Engineer: The target is a STAS domain-containing protein from Planctomycetota: MAIDWADNIVLAQLSDEPSLSEELATLCDRLDAAAEDEEQPVPHLVLDFSAVSYINSSNIAQLLRLSKRLTELKRGLRLCTLSDEVWSVMMVTGLDKVFRFAPDTMTALASIQIEEPGDMGEAEMDPAEYDDADADA

The starting nanobody, numbered sequentially like the target, is: EVQLVESGGGLVQTGGSLRLSCTASGSLSSFGFLGWYRQVPGTQYELVAGIGSGGRTIYEDSVKGRFTISRDNAKNTLYLQMNSLKPEDTGMYYCAGDRGRPLGWSWGQGTQVTVSS

A model of the two together, with the target as the first chain:
């Protein structure tokens, strides 16, 4: 996963496990570091799942952490190119209503580039709708 | 739920023009992103043009200078003006947009555009 964090929008092409957990952890760590240094630019994030065939509860927890941090930093998050299996996990867990998705990478990039800042994370949200197993951890 | 309904497709000769319309059953202004997509049977949908709530636009390279996306929030209608049409522009055209969480994406049913040589 080669990423230039100086960009306003970062496209992260995710891999299957065992790499997936480390890739998500790296993204979380970089966001945390950028948030502590207010002079560092924080990019919008697009996650490309085209090479991801499965996600586990640890991956979901990291995705939720990414989403929370980006919302706090007023930056966008888009998940795109999900397989049917990964999409099914989102549906079963209710995360299909928590994350923002795009049908493809081009749409994800386009929407972030041309949306108004208020549209990036402005959505009605009921935290109880994605009450997941990580609340038990 | 907001429904999107496309119209304006049809058969046109190479070099001709068509104007596609997409009417929303609710407020079009609720979409942070609206786009036109096209699909040739057996292929994936491709974004042709997109427009944000503030009027900023983006286009696929192959249509730049020939197609113009626009929106009229008062009429709850999204438009695609397609000029200098080519046979490779043939396909089913869909309008779609994202209202964000939890509402997500809405898609129209499509309108056929056929460009004859």
């Amino acid at each position: 996963m080669a990423i230039d964090w100086a960009d306003n929008i970062v496209l992260a092409q995710l891999s299957d496990e065992p790499s997936l957990s480390e890739e998500l952890a790296t993204l979380c760590d970089r966001l945390d570091a950028a948030a502590e240094d207010e002079e560092q630019p924080v990019p919008h994030l697009v996650l490309d799942f085209s090479a991801v065939s499965y996600i586990n509860s640890s991956n979901i927890a990291q995705l939720l952490r990414l989403s929370k941090r980006l919302t706090e930093l007023k930056r966008g998050l888009r998940l795109c190119t999900l397989s049917d299996e990964v999409w099914s996990v989102m549906m079963v867990t209710g995360l299909d209503k928590v994350f923002r998705f795009a049908p493809d990478t081009m749409t994800a990039l386009a929407s972030i580039q041309i949306e108004e800042p208020g549209d990036m994370g402005e959505a009605e949200m009921d935290p109880a709708e994605y009450d997941d197993a990580d609340a038990d951890a | 739920e907001v429904q999107l309904v496309e119209s304006g497709g049809g058969l046109v000769q190479t070099g001709g023009s068509l104007r596609l319309s997409c009417t929303a059953s609710g407020s079009l202004s609720s979409f942070g992103f609206l786009g036109w997509y096209r699909q040739v049977p057996g292929t994936q949908y491709e974004l042709v043009a997109g427009i944000g709530s503030g009027g900023r636009t983006i286009y696929e390279d192959s249509v730049k200078g020939r197609f113009t996306i626009s929106r009229d929030n008062a009429k709850n209608t999204l438009y695609l003006q397609m000029n200098s049409l080519k046979p490779e522009d043939t396909g089913m055209y869909y309008c779609a947009g994202d209202r964000g969480r939890p509402l997500g994406w809405s898609w129209g049913q499509g309108t056929q555009v056929t460009v004859s040589s």

Analyst: All structures and outcomes here are computed predictions, untested by experiment.

Engineer: Give a verdict on Gly54→Asp + Ile58→Leu in the binder's CDR2: tighter, looser, or the same? Gly54 grazes the target's Glu116, and Ile58 rests on its Ala110 and Ile114.

Analyst: Much looser, by prediction, with no reliable pose. Aspartate may be repelled by Glu116, or leucine may fit poorly.

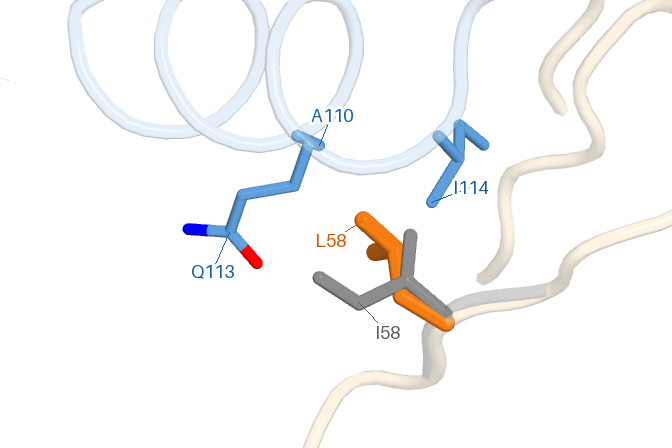
Ile58→Leu by the target's Ala110, Gln113 and Ile114, with the old side chain gray, the new orange and target residues blue. Throughout, dashed lines are the polar contacts of just the one model drawn; a bond that most other predictions lack is treated as absent in the text.

Engineer: Does the binder do better with Arg56→Gln + Pro102→Ala? Arg56 hydrogen-bonds to the target's Gln113 backbone and lies against Ile114; Pro102, in CDR3, leans on the target's Lys97.

Analyst: No, predicted binding is worse. The pose shifts, and Gln56 only brushes Ile114. Ala102 keeps Lys97 and gains a backbone hydrogen bond to the target's Asp96, which perhaps cannot repay the loss of arginine's reach or proline's rigidity.

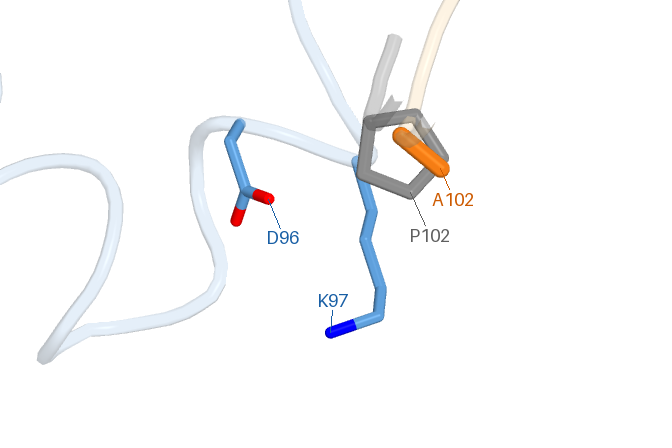
Pro102→Ala beside the target's Asp96 and Lys97.

Engineer: Is the effect of Ile58→Leu + Pro102→Thr positive, negative, or null? The old residues cover the target's Ala110, Ile114 and Lys97.

Analyst: Strongly negative for predicted affinity. Leu58 keeps its partners and adds the target's Gln113, but Thr102 has no lasting contact. The binder moves, and its Ser53 and Arg56 lose hydrogen bonds to the target's Asp119 and Gln113, so both loops may be unsettled.

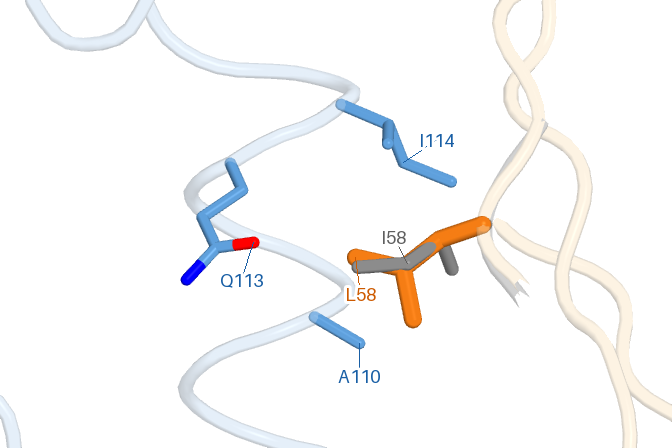
Ile58→Leu near the target's Ala110, Gln113 and Ile114.

Engineer: Tighter, looser, or the same with Phe33→Leu + Asp98→His? Phe33, in CDR1, covers the target's Thr107, Ala110, Ser111, Ile114 and Glu115. Asp98, in CDR3, forms a salt bridge with the target's Arg100, though it sits near Glu115.

Analyst: Far looser in the prediction, with no dependable placement. Losing a broad aromatic face and a charge pair together is probably too much.

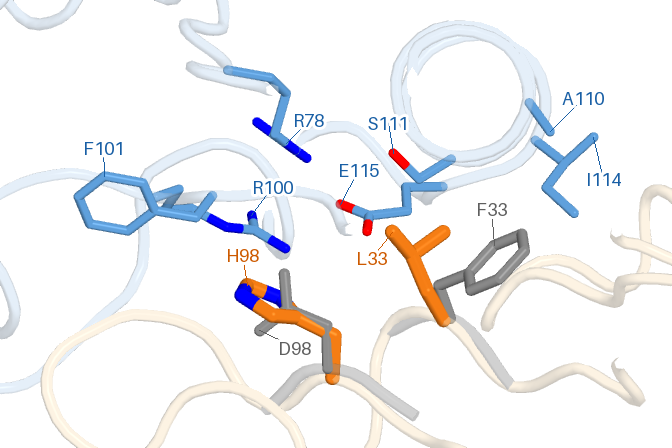
Phe33→Leu + Asp98→His with the target's Arg100, Ala110, Ile114 and Glu115.

Engineer: Is binding better with Gly54→Ala + Thr57→Glu? These CDR2 residues skim the target's Glu116 and Ile114, respectively.

Analyst: No, it is predicted to be worse. Both contacts stay marginal and don't explain the drop, though extra negative charge may suit this acidic region poorly.

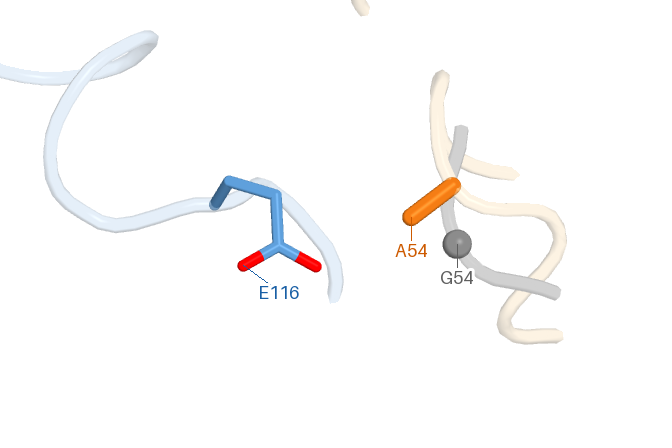
Gly54→Ala next to the target's Glu116.

Engineer: Positive, negative, or null for Gly52→Val + Asp98→Thr? Gly52, in CDR2, hardly meets the target's Ile114, while Asp98 pairs with its Arg100.

Analyst: Sharply negative, as modelled, and the pose is uncertain. Threonine cannot make the salt bridge, and valine may crowd the helix carrying Ile114.

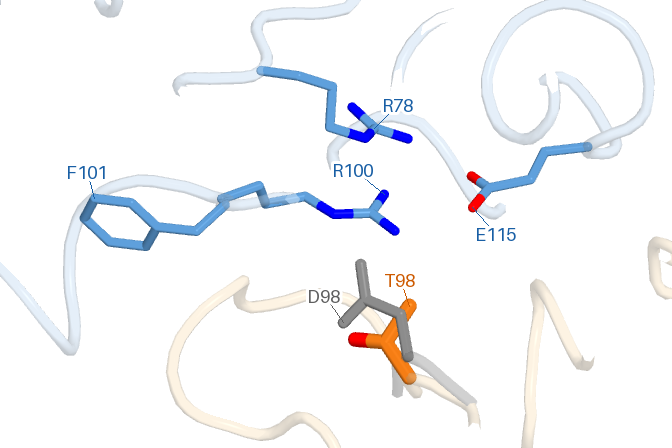
Asp98→Thr with the target's Arg100, Phe101 and Glu115.

Engineer: What is the verdict on Phe33→Leu + Gly52→Asp? Phe33 spreads across that target helix, and Gly52 just reaches Ile114.

Analyst: Much looser predicted binding, without a credible pose. Asp98 is intact, so the trouble may be reduced helix coverage, a charge beside hydrophobic Ile114, or both.

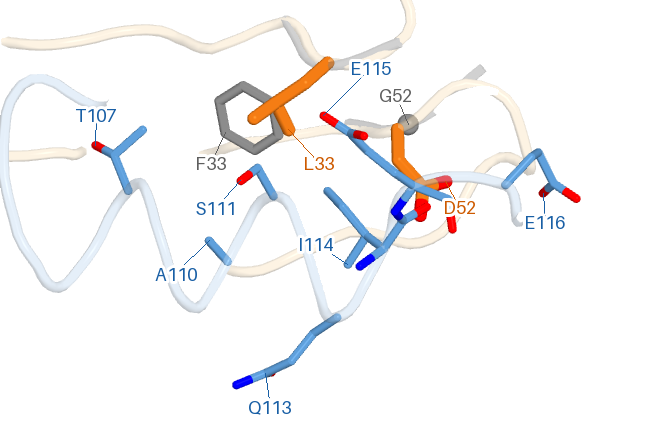
Phe33→Leu + Gly52→Asp along the target's Thr107, Ala110, Ile114 and Glu115.

Engineer: Does Gly32→Asp + Gly50→Arg improve binding? Gly32, in CDR1, grazes the target's Glu115 and Asp119; Gly50, in CDR2, grazes its Ile114.

Analyst: No, the prediction is far worse, with no settled pose. Aspartate would face two acids, and arginine may lack room against the helix.

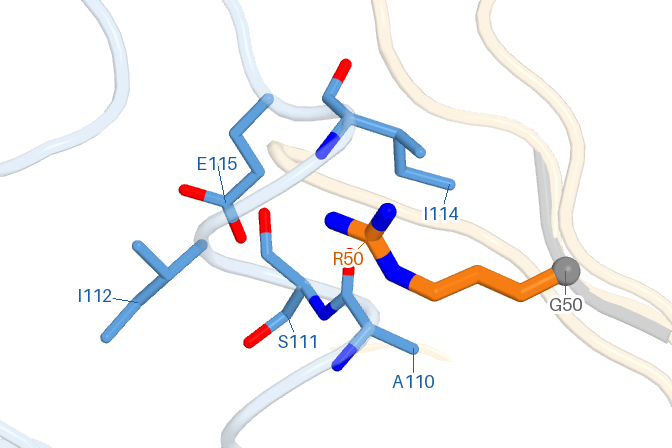
Gly50→Arg near the target's Ala110, Ser111 and Ile114.

Engineer: What effect does Gly52→Trp + Asp98→Ala have? The originals provide the light touch on the target's Ile114 and the bridge to its Arg100.

Analyst: A negative one on predicted affinity. This mutant adopts a different pose, with Trp52 against the target's Ile114 and Glu124, and Ala98 brushing its Tyr130. The new packing apparently fails to compensate for the original arrangement.

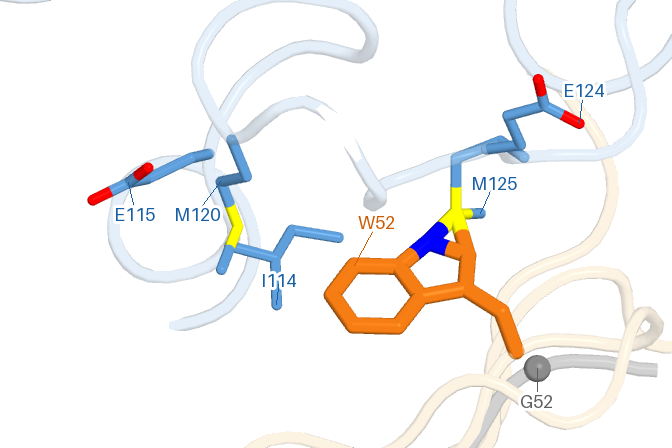
Gly52→Trp among the target's Ile114, Met120 and Glu124.

Engineer: Tighter, looser, or unchanged with Ile58→Val + Arg101→Ser? Ile58 sits on the target's Ala110 and Ile114. Arg101, in CDR3, lies along the target's Val98, Phe99 and Arg100, hydrogen-bonding to the Val98 backbone.

Analyst: Tighter, by prediction, so this mutant becomes the reference. In a shifted pose, Val58 keeps both partners, and Ser101 hydrogen-bonds to the backbone of the target's Lys97 and Val98. Removing a positive charge near Lys97 and Arg100 may help, though neither replacement is isolated.

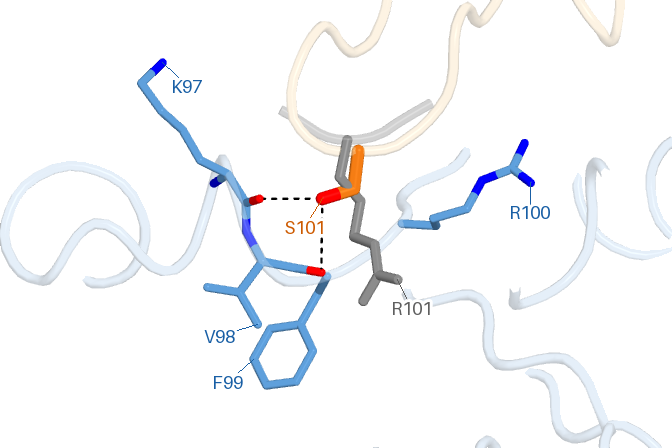
Arg101→Ser beside the target's Lys97, Val98, Phe99 and Arg100.

Engineer: Does Gly54→Arg + Leu103→Gly bind better than this reference? Gly54 skims the target's Glu116; Leu103, in CDR3, has no persistent contact.

Analyst: No, worse, as computed. Arg54 only brushes the target's Glu115 and Glu116, and Gly103 its Trp87. As the pose shifts, the binder's Ser53 trades Asp119 for hydrogen bonds to Glu115, while its Phe33 leaves Glu115 and its Val58 leaves Ala110. Glycine may make CDR3 too flexible.

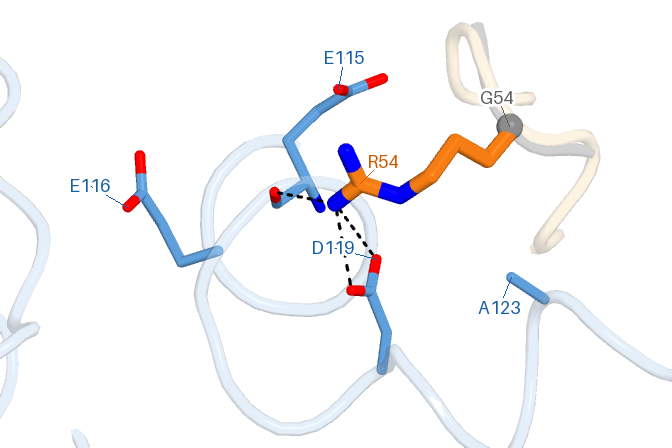
Gly54→Arg near the target's Glu115, Glu116 and Asp119.

Engineer: Is Gly32→Ser + Asp98→Val positive, negative, or null? Gly32 borders the target's Glu115 and Asp119, and Asp98 holds its Arg100.

Analyst: The predicted effect is heavily negative, with no trustworthy pose. Valine cannot pair with arginine, a likely cause, though serine may contribute.

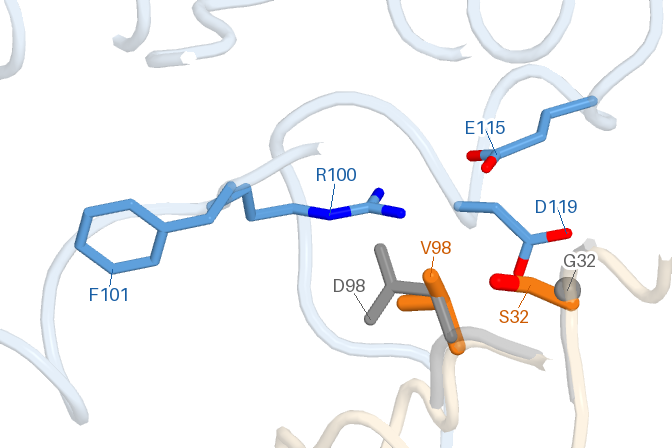
Gly32→Ser + Asp98→Val with the target's Arg100, Glu115 and Asp119.

Engineer: And your verdict on Phe33→Tyr + Asp98→Ser? These are the binder's broad helix contact and its partner for the target's Arg100.

Analyst: Far looser, as modelled, and no pose is convincing. The ring survives, but its added hydroxyl may fit poorly, and serine gives up the salt bridge.

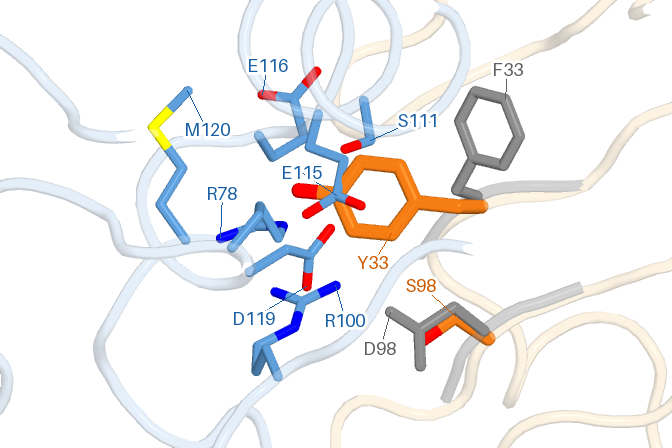
Phe33→Tyr + Asp98→Ser with the target's Arg100, Ser111 and Glu115.

Engineer: Is binding better with Gly32→Leu + Gly54→Arg? Gly32 lightly touches the target's Glu115 and Asp119, and Gly54 its Glu116.

Analyst: Yes, predicted binding is better, making this the reference. The pose shifts, Arg54 settles on the target's Pro117, and Leu32 grazes its Arg100 and Glu115. The binder's Phe33 and Asp98 both part from Glu115, plausibly easing repulsion for Asp98. Arg54 also appeared in a weaker mutant, so its value may depend on the accompanying replacement.

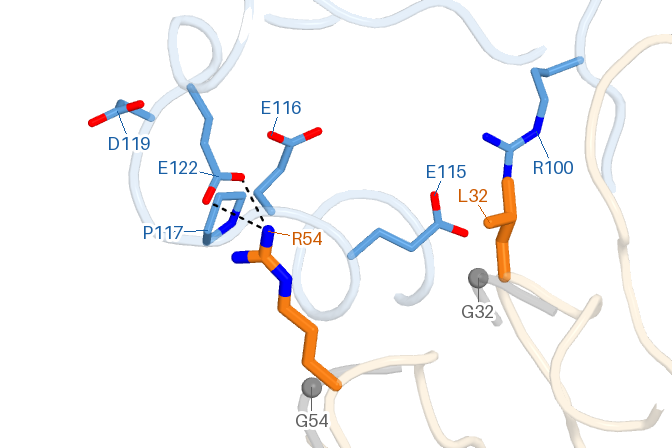
Gly32→Leu + Gly54→Arg with the target's Arg100, Glu115 and Pro117.

Engineer: Positive, negative, or null for Pro102→Ser + Gly104→Ala in CDR3? Pro102 rests on the target's Lys97; Gly104 has no stable contact.

Analyst: Strongly negative in the prediction. Ser102 merely skims the target's Trp87, Asp96 and Lys97, and Ala104 gains nothing. The pose moves, and the binder's framework Tyr37 loses the target's Pro103. Proline and glycine may both help shape this loop.

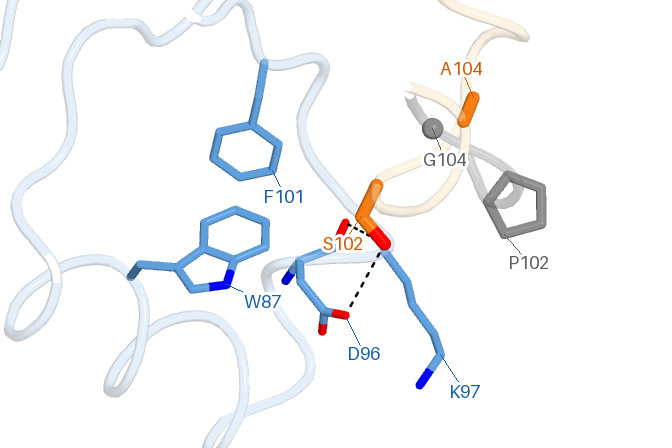
Pro102→Ser + Gly104→Ala near the target's Trp87, Asp96 and Lys97.

Engineer: Which design is best overall?

Analyst: The one carrying Gly32→Leu + Gly54→Arg + Ile58→Val + Arg101→Ser, predicted to bind far better than the start, with a confidently modelled interface: EVQLVESGGGLVQTGGSLRLSCTASGSLSSFLFLGWYRQVPGTQYELVAGIGSRGRTVYEDSVKGRFTISRDNAKNTLYLQMNSLKPEDTGMYYCAGDRGSPLGWSWGQGTQVTVSS

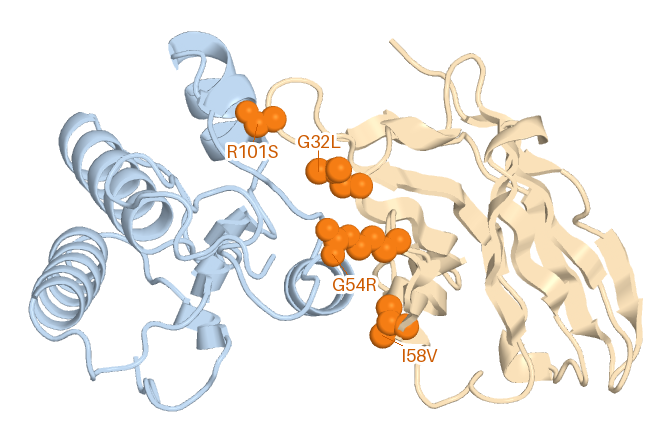
The final complex, with the target pale blue, the binder pale orange and the changed side chains as orange spheres.

Engineer: What does this target want from a binder?

Analyst: The predictions favor hydrophobic cover for its helix around Ala110 and Ile114, from the binder's Phe33 and Val58, with Arg56 reaching the Gln113 backbone and Arg54 on Pro117. The target's Lys97 to Pro103 stretch suits an acid at binder position 98, a small hydrogen-bonding residue at 101 and proline at 102. The binder's unchanged Tyr37, Trp105 and Trp107 gather around the target's Pro103, and its Leu47 meets Met106.

They disfavor replacing the binder's Phe33, Asp98 or Pro102, enlarging its Gly50 or Gly52, leucine at 58, and added acids near the target's Glu115 and Glu116. Replacements always come in pairs here, so each individual preference remains an inference.